Tuning a minibinder against RuvA

The target is the bacterial Holliday junction branch migration complex subunit RuvA: MIGRLRGNILEKQPPLVLLEANGVGYEVHMPMTCFYELPELGQEAIVFTHFVVREDAQLLYGFNDKQERALFRELIKVNGVGPKLALAILSGMSAQQFVTTVEREEITALVKLPAWAKRPPSAWWWK

The starting design is a 92-residue minibinder: SREATRRRLQREADDVERDIDDLGRRVRRGDDRRVLRRRYRDIIERFSDLAEEVYRTDITSRDRRSLFQNALVPLGLALLWIERRLFDDDHD

The two are predicted to dock like this:
């Protein structure tokens, strides 16, 4: 399993970064919050990865630290939530912002939710 | 133009928002869960397509960041609320 890559940034095409490590180019999907923290083309980056293998695809998701990856992993455990939904949420809200907002029940104050969603589930990540 | 593209993406987000809002109200009032689960899966696909387009489309970094923060995050969180109600047997 691929859990961490250290390599040079060859291409940035949001949400993808092409990261070269030892002559191999890895296409890594990153939340925009992580993507914006990447150094410039040609510079070295370290990303923590979540590797997904399907019948028709092999996908890498990349994060700036293990905490961000851990939240991604928790989000995709939610039934019906896949990597795409999790990646989109983490593209506009950092892992720390998400945890803080949910723990303090400040979702409606910081994010404009419809009236029917003002009481979020108490168990968004109880596992 | 980049401005026209940003406005188009916002309109698409508004369309997805209407679908999510309708679904959320139906979930809250207790409509048929099998029908709503199927609708949820359709809306997730629309949301995912929109997010993919916001990622790759030629717009400014400021506009891309704003679309994620102000449109896609609220929509994504609303979808998480709906998912927990439709698929969590402990919260009937």
């Amino acid at each position: 399993m691929i859990g961490r890559l250290r390599g040079n940034i060859l291409e940035k095409q949001p949400p993808l970064v092409l990261l070269e490590a030892n002559g191999v180019g890895y296409e890594v999907h990153m939340p925009m919050t992580c993507f914006y923290e990447l150094p410039e083309l040609g510079q070295e980056a370290i990303v923590f990865t979540h590797f997904v293998v399907r019948e028709d695809a092999q996908l890498l998701y990349g994060f700036n630290d293990k905490q961000e990856r851990a939240l991604f992993r928790e989000l995709i455990k939610v039934n019906g939530v896949g990597p795409k939904l999790a990646l989109a949420i983490l593209s506009g809200m950092s892992a720390q912002q998400f945890v803080t907002t949910v723990e303090r029940e400040e979702i409606t104050a910081l994010v404009k939710l419809p009236a029917w969603a003002k009481r979020p589930p108490s168990a968004w990540w109880w596992k | 133009s980049r401005e026209a593209t940003r406005r188009r993406l916002q309109r698409e987000a508004d369309d997805v928002e209407r679908d999510i809002d309708d679904l959320g109200r139906r979930v809250r009032r207790g409509d048929d869960r099998r029908v709503l689960r199927r609708r949820y899966r359709d809306i997730i696909e629309r949301f995912s397509d929109l997010a993919e387009e916001v990622y790759r489309t030629d717009i400014t970094s400021r506009d891309r960041r704003s679309l994620f923060q102000n449109a896609l995050v609220p929509l994504g969180l609303a979808l998480l609320w709906i998912e927990r109600r439709l698929f969590d047997d402990d919260h009937d």

The site on RuvA centers on a helical stretch carrying K84, L85, A88, I89 and S91. Target P15, M32 and Y36 lie toward one end, and a loop containing V78, N79 and G80 toward the other. The starting binder meets this surface mainly through helices 2 and 3. The structures and binding effects described here, however plausible, are computed rather than measured.

Each candidate is made from the working design, the best so far, and compared with it. Substitutions are always in the binder.

Problem: Classify the predicted effect of V73S on interface affinity: enhancing, neutral, or detrimental?

Solution: Enhancing, and V73S enters the working design. On binder helix 3, valine rests against target I89, G92 and M93. Serine stays against I89 and G92 and adds a hydrogen bond to the I89 backbone. That bond, which a valine side chain cannot make, may outweigh the contacts lost with target M93, K84, V111 and W116.

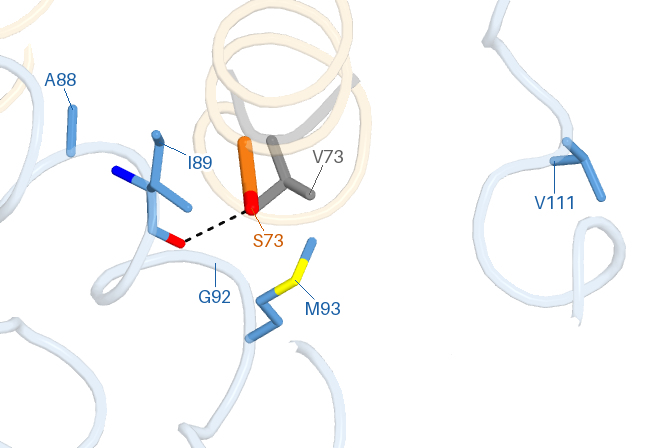
V73S beside target I89, G92 and M93, with the old side chain gray, the new one orange and target residues blue. These views use one predicted model apiece and draw its polar contacts as dashes; a bond that most other predictions lack is treated as absent in the text.

Problem: Is L80F tolerated without loss of predicted affinity?

Solution: No, affinity is predicted to fall, so leucine stays. From helix 3, it sits among the hydrophobic target residues L75, V78, I89 and F98. Phenylalanine loses I89 and the pose shifts, suggesting that the ring fits this patch less well despite being hydrophobic too.

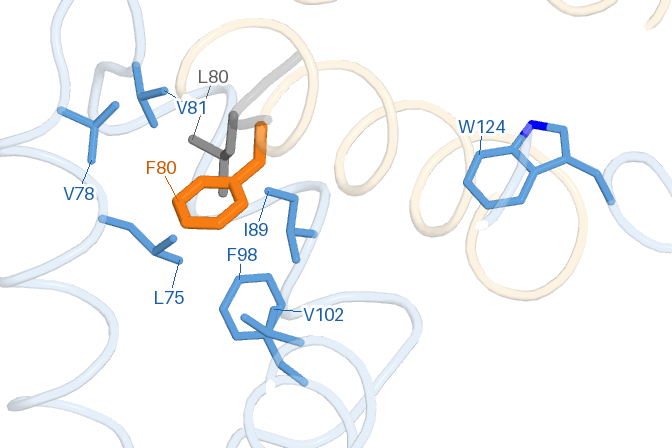
L80F among target L75, V78, I89 and F98.

Problem: Do R25I and S73D together do anything to binding at all?

Solution: Yes, they greatly weaken predicted binding, and neither is kept. Beforehand, binder R25 on helix 1 has no lasting target contact, while S73 bonds to the target I89 backbone. The candidate cannot be placed reliably, so its contacts are unknown. Burying a charged aspartate near the target backbone is a plausible cause, but neither substitution is tested alone.

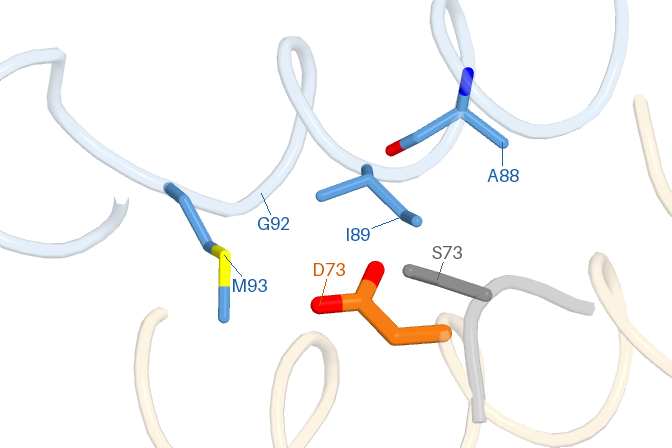
S73D with target A88, I89, G92 and M93.

Problem: Is the expected effect of E52R on affinity enhancing, neutral, or detrimental?

Solution: Detrimental, so glutamate remains. This helix 2 residue only grazes target K84, but their charges are complementary. Arginine puts a positive charge near that lysine, and repulsion probably contributes to the loss. Binder Y55 also slips off target L87.

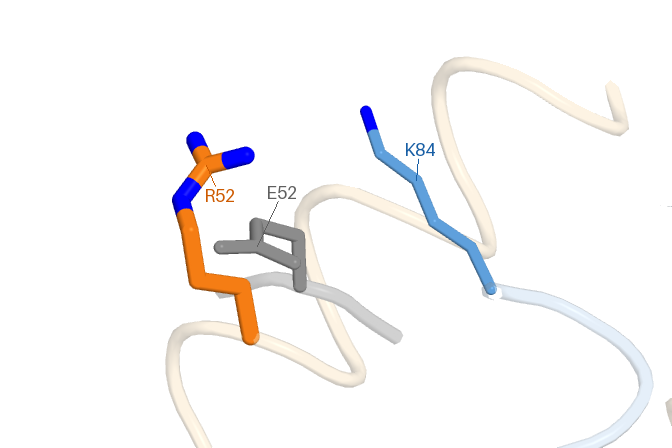
E52R next to target K84.

Problem: Is S61D tolerated without loss of affinity?

Solution: Yes, and predicted affinity even improves, so S61D is carried forward. Serine on helix 3 scarcely reaches target Y36, whereas aspartate lies against it, perhaps because it is longer. The pose also shifts, bringing binder L77 onto target I89 and drawing binder Y55 away from target L87, so the benefit may not be purely local.

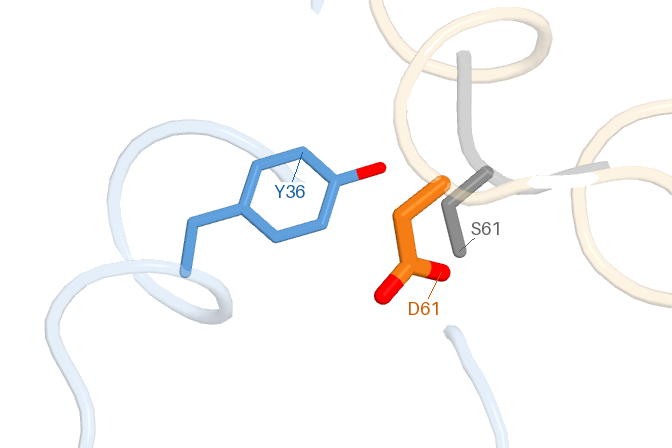
S61D next to target Y36.

Problem: Does W81M do anything to modelled binding?

Solution: Not really, it's neutral, and tryptophan stays. In the working design this helix 3 residue leans on target L110. Methionine meets target E105 and I107 in a shifted pose, while binder L77 loses target I89, M93 and F98. The contacts do not explain why this rearrangement costs so little.

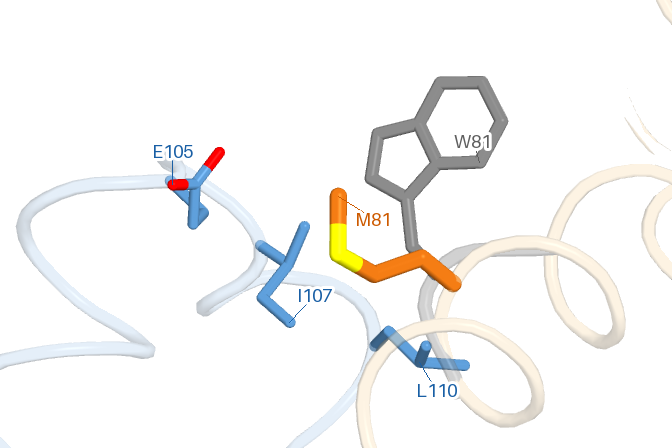
W81M with target E105, I107 and L110.

Problem: Classify the computed effect of S48E on affinity: enhancing, neutral, or detrimental?

Solution: Enhancing, and S48E joins the working design. Serine on helix 2 only brushes target K84, while glutamate settles against it. Longer reach and a negative charge probably both suit the lysine, in keeping with the result for E52R. The gain comes despite binder L80 losing touch with target V78.

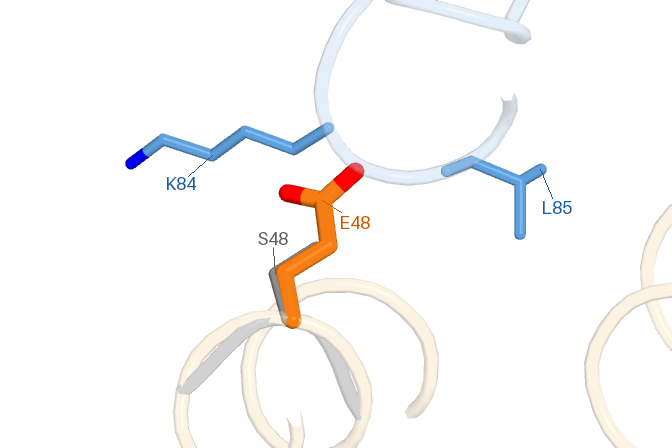
S48E near target K84 and L85, with the old binder laid onto the new pose.

Problem: Can the binder take R85Q without losing affinity?

Solution: Yes, with predicted affinity essentially unchanged, though the substitution is not adopted. Arginine on helix 3 has no consistent partner, and glutamine merely skims target W124. A hydrogen bond appears between binder Y40 and the target G80 backbone, without a clear benefit.

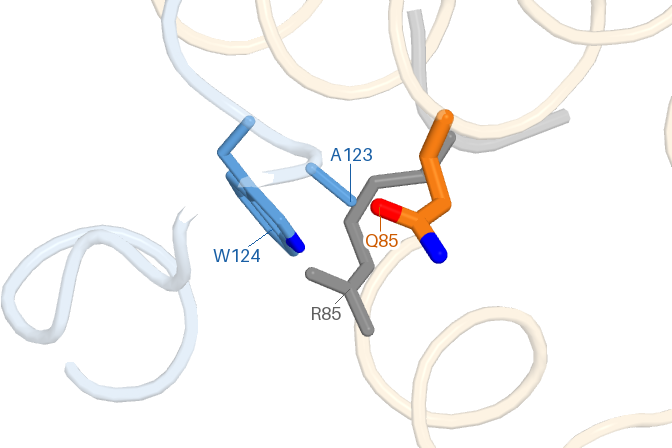
R85Q near target A123 and W124.

Problem: Do D61N and R84H together change binding at all?

Solution: Not really, the pair is predicted to be neutral, and neither is kept. On helix 3, asparagine lies against target Y36 as aspartate does, while histidine gives up arginine's contact with target V78. Unless the effects cancel, size and shape may matter more than charge at binder position 61.

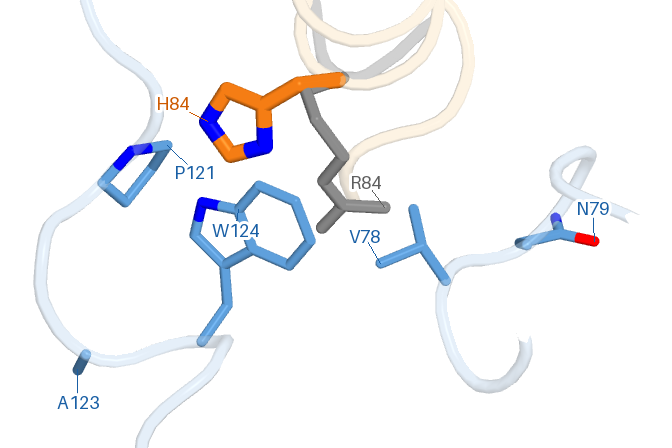
R84H with target V78, N79 and W124.

Problem: Classify the joint effect of R56I and R84M on predicted affinity: enhancing, neutral, or detrimental?

Solution: Neutral, so both arginines remain. At position 56 on binder helix 2, either side chain only grazes target P14. On helix 3, methionine touches target V78 more lightly than arginine does. Binder E83 gains target V81, while binder F68 loses target A88. Neither new hydrophobic side chain seems to find much surface to cover.

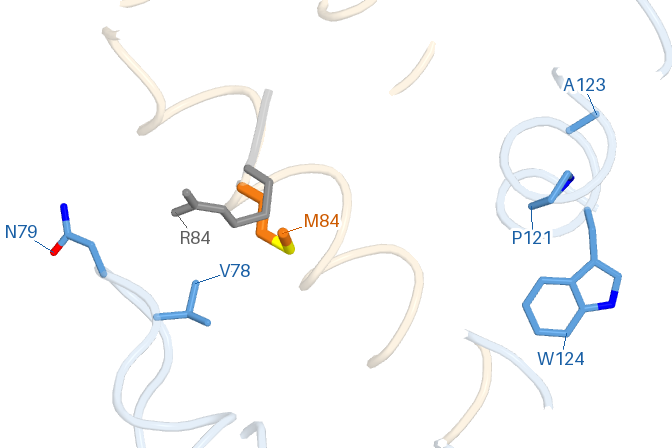
R84M with target V78, N79 and W124.

Problem: Is A78G tolerated without loss of affinity?

Solution: Yes, computed affinity is about the same, and alanine stays. Neither residue holds a contact with the target, although binder L80 picks up target V111. Glycine generally makes a helix less stable, but no penalty shows at this spot in helix 3.

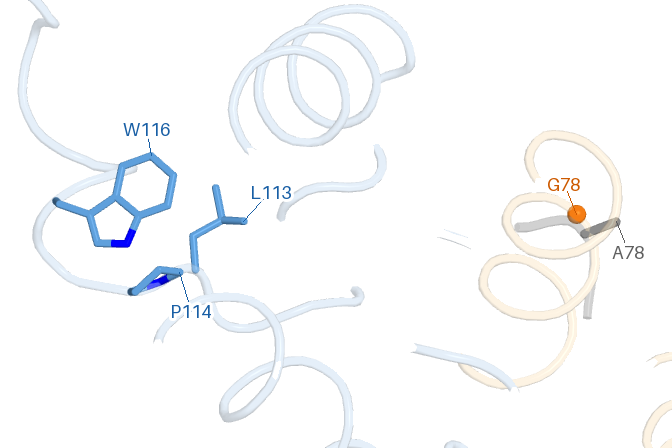
A78G with target L113, P114 and W116.

Problem: Does I44T do anything to binding at all?

Solution: Yes, it strengthens predicted binding and is carried forward. Isoleucine on helix 2 presses against target L85, which the smaller threonine hardly reaches. Meanwhile, binder Y40 and E48 gain hydrogen bonds to the backbone of target G80 and L85, respectively. Trimming this side chain may give its neighbors room to make those bonds.

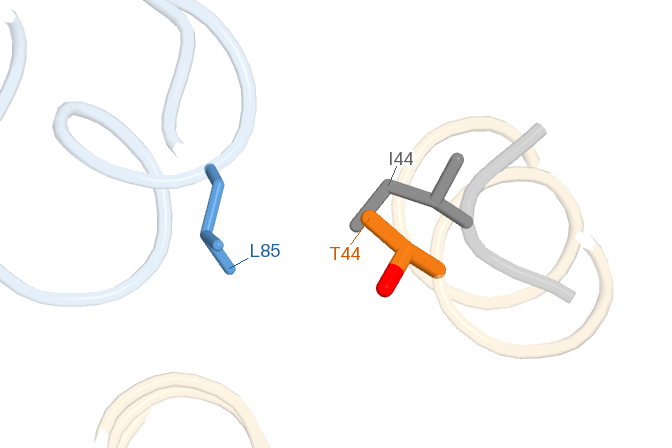
I44T beside target L85.

Problem: Taken together, are R65L and E83A enhancing, neutral, or detrimental for modelled affinity?

Solution: Enhancing, and both helix 3 substitutions enter the working design. Leucine keeps arginine's contact with target Y36. Glutamate lies against target V78, N79 and G80, whereas alanine only brushes that loop. The pose shifts: binder Y40 settles on target G80, binder D61 hydrogen-bonds to target Y36, and binder R64 reaches target P14, while binder W81 leaves target W126. Removing long, charged side chains may let the binder seat better, but neither substitution can be credited alone.

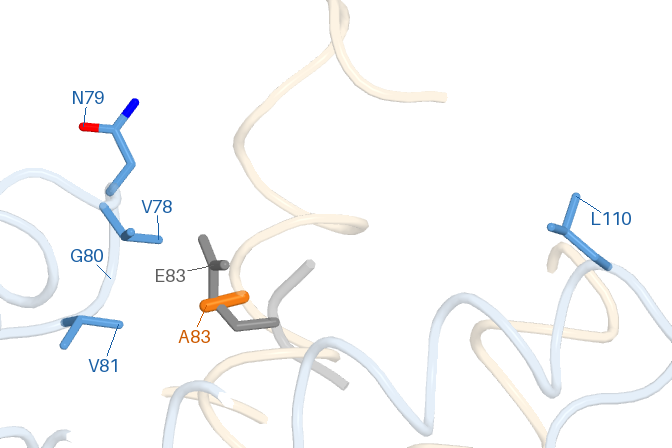
E83A beside target V78, N79, G80 and V81.

Problem: Is L79Q tolerated without loss of predicted affinity?

Solution: Yes, it makes little difference, and leucine is retained. Both side chains extend from helix 3 to rest on target L85. Glutamine's methylene groups may supply enough nonpolar surface for this contact.

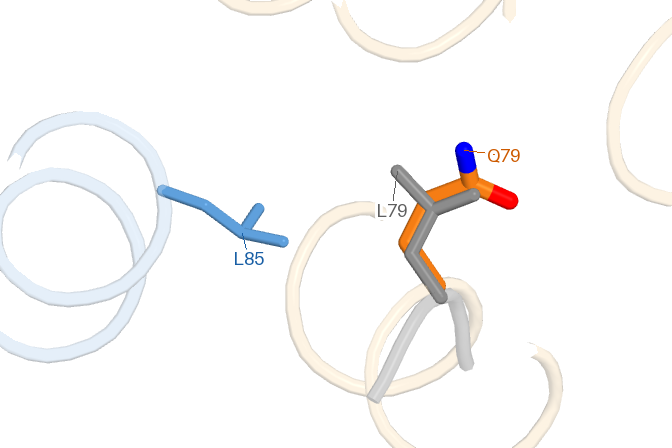
L79Q beside target L85.

Problem: Does Y55R have any effect on binding?

Solution: Yes, it is predicted to weaken it, so tyrosine stays. From helix 2, tyrosine covers target P15 and M32 and hydrogen-bonds to target S91. Arginine keeps P15 and M32 and adds target L87, but the bond disappears and the pose shifts. New contacts elsewhere apparently cannot replace a ring that offers both a flat nonpolar face and a well-placed hydroxyl.

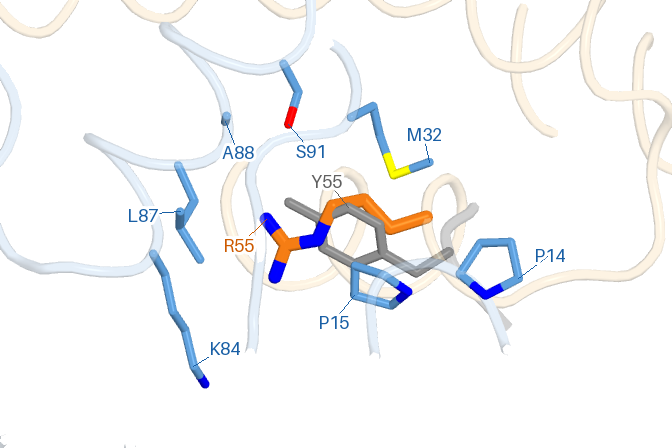
Y55R among target P15, M32, L87 and S91.

Problem: Classify the predicted effect of P74V on affinity: enhancing, neutral, or detrimental?

Solution: Neutral, and proline remains. Proline on helix 3 has no stable target partner, whereas valine reaches target W124, and binder L77 gains target M93. However, binder S73 loses its hydrogen bond to the target I89 backbone, so the gains and the loss may offset each other.

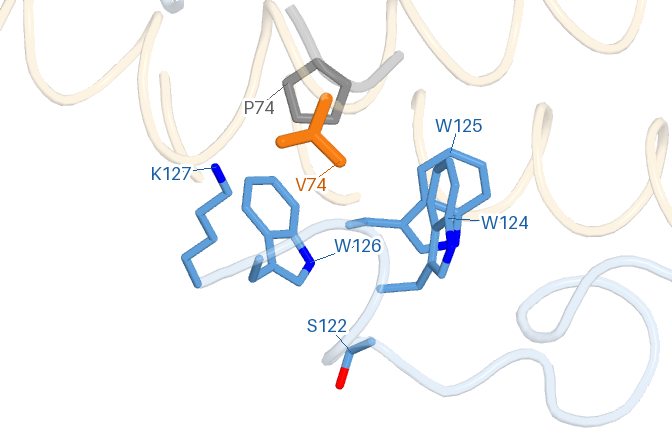
P74V near target W124, W125 and W126.

Problem: Can the binder take R64F without losing affinity?

Solution: No, computed affinity drops, and arginine stays. From helix 3, arginine touches target P14 and hydrogen-bonds to target Y36. Phenylalanine lies against target M32 and Y36 but cannot make that bond. As the pose shifts, binder Y55 and D61 lose their bonds to target S91 and Y36, and binder W81 leaves target W125. Arginine therefore seems to support a wider polar network.

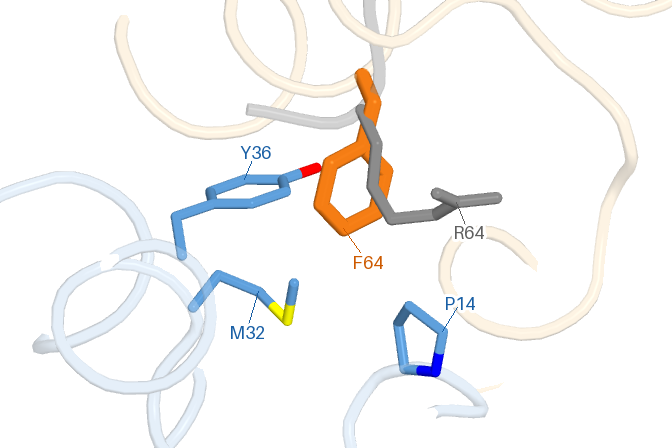
R64F with target P14, M32 and Y36.

The best design overall carries I44T, S48E, S61D, R65L, V73S and E83A. It has a confidently modelled interface and is predicted to bind far better than the start.

Its sequence is: SREATRRRLQREADDVERDIDDLGRRVRRGDDRRVLRRRYRDITERFEDLAEEVYRTDITDRDRLSLFQNALSPLGLALLWIARRLFDDDHD

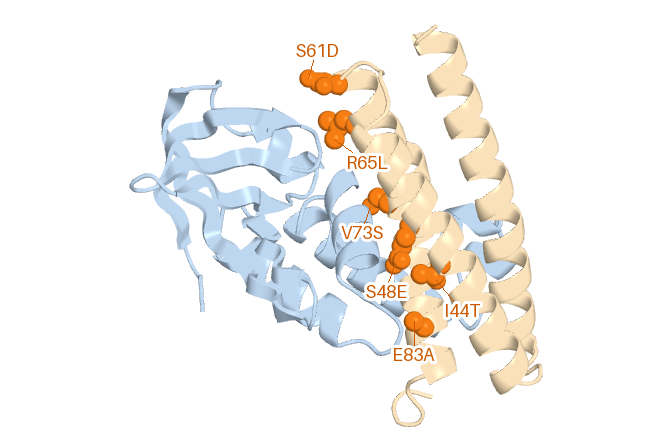
The whole final complex, with the target pale blue, the binder pale orange and the side chains that differ from the start as orange spheres.

The predictions favor a binder with a hydrophobic center. Binder F47 and F68 cover target L85, A88 and M32, while binder L77 and L80 meet the patch around target F98, with leucine preferred to phenylalanine at 80. Binder W81 lies among target tryptophans, although methionine is tolerated there in an earlier pose. Beside target I89, position 73 does best with a small, uncharged hydrogen-bond donor.

Around this center, the predictions favor specific polar partners: tyrosine at 55 for target S91, aspartate or possibly asparagine at 61 and arginine at 64 for target Y36, and glutamates at 48 and 52 for target K84. Binder Y40 and F87 hold the target loop around G80. Smaller side chains are favored at 44 and, as a pair, at 65 and 83, while the substitutions tried at 56, 74, 78, 79, 84 and 85 change little. The predictions argue against positive charge facing target K84, extra bulk at 80, giving up the hydrogen bonds at 55 or 64 and, less certainly, aspartate at 73.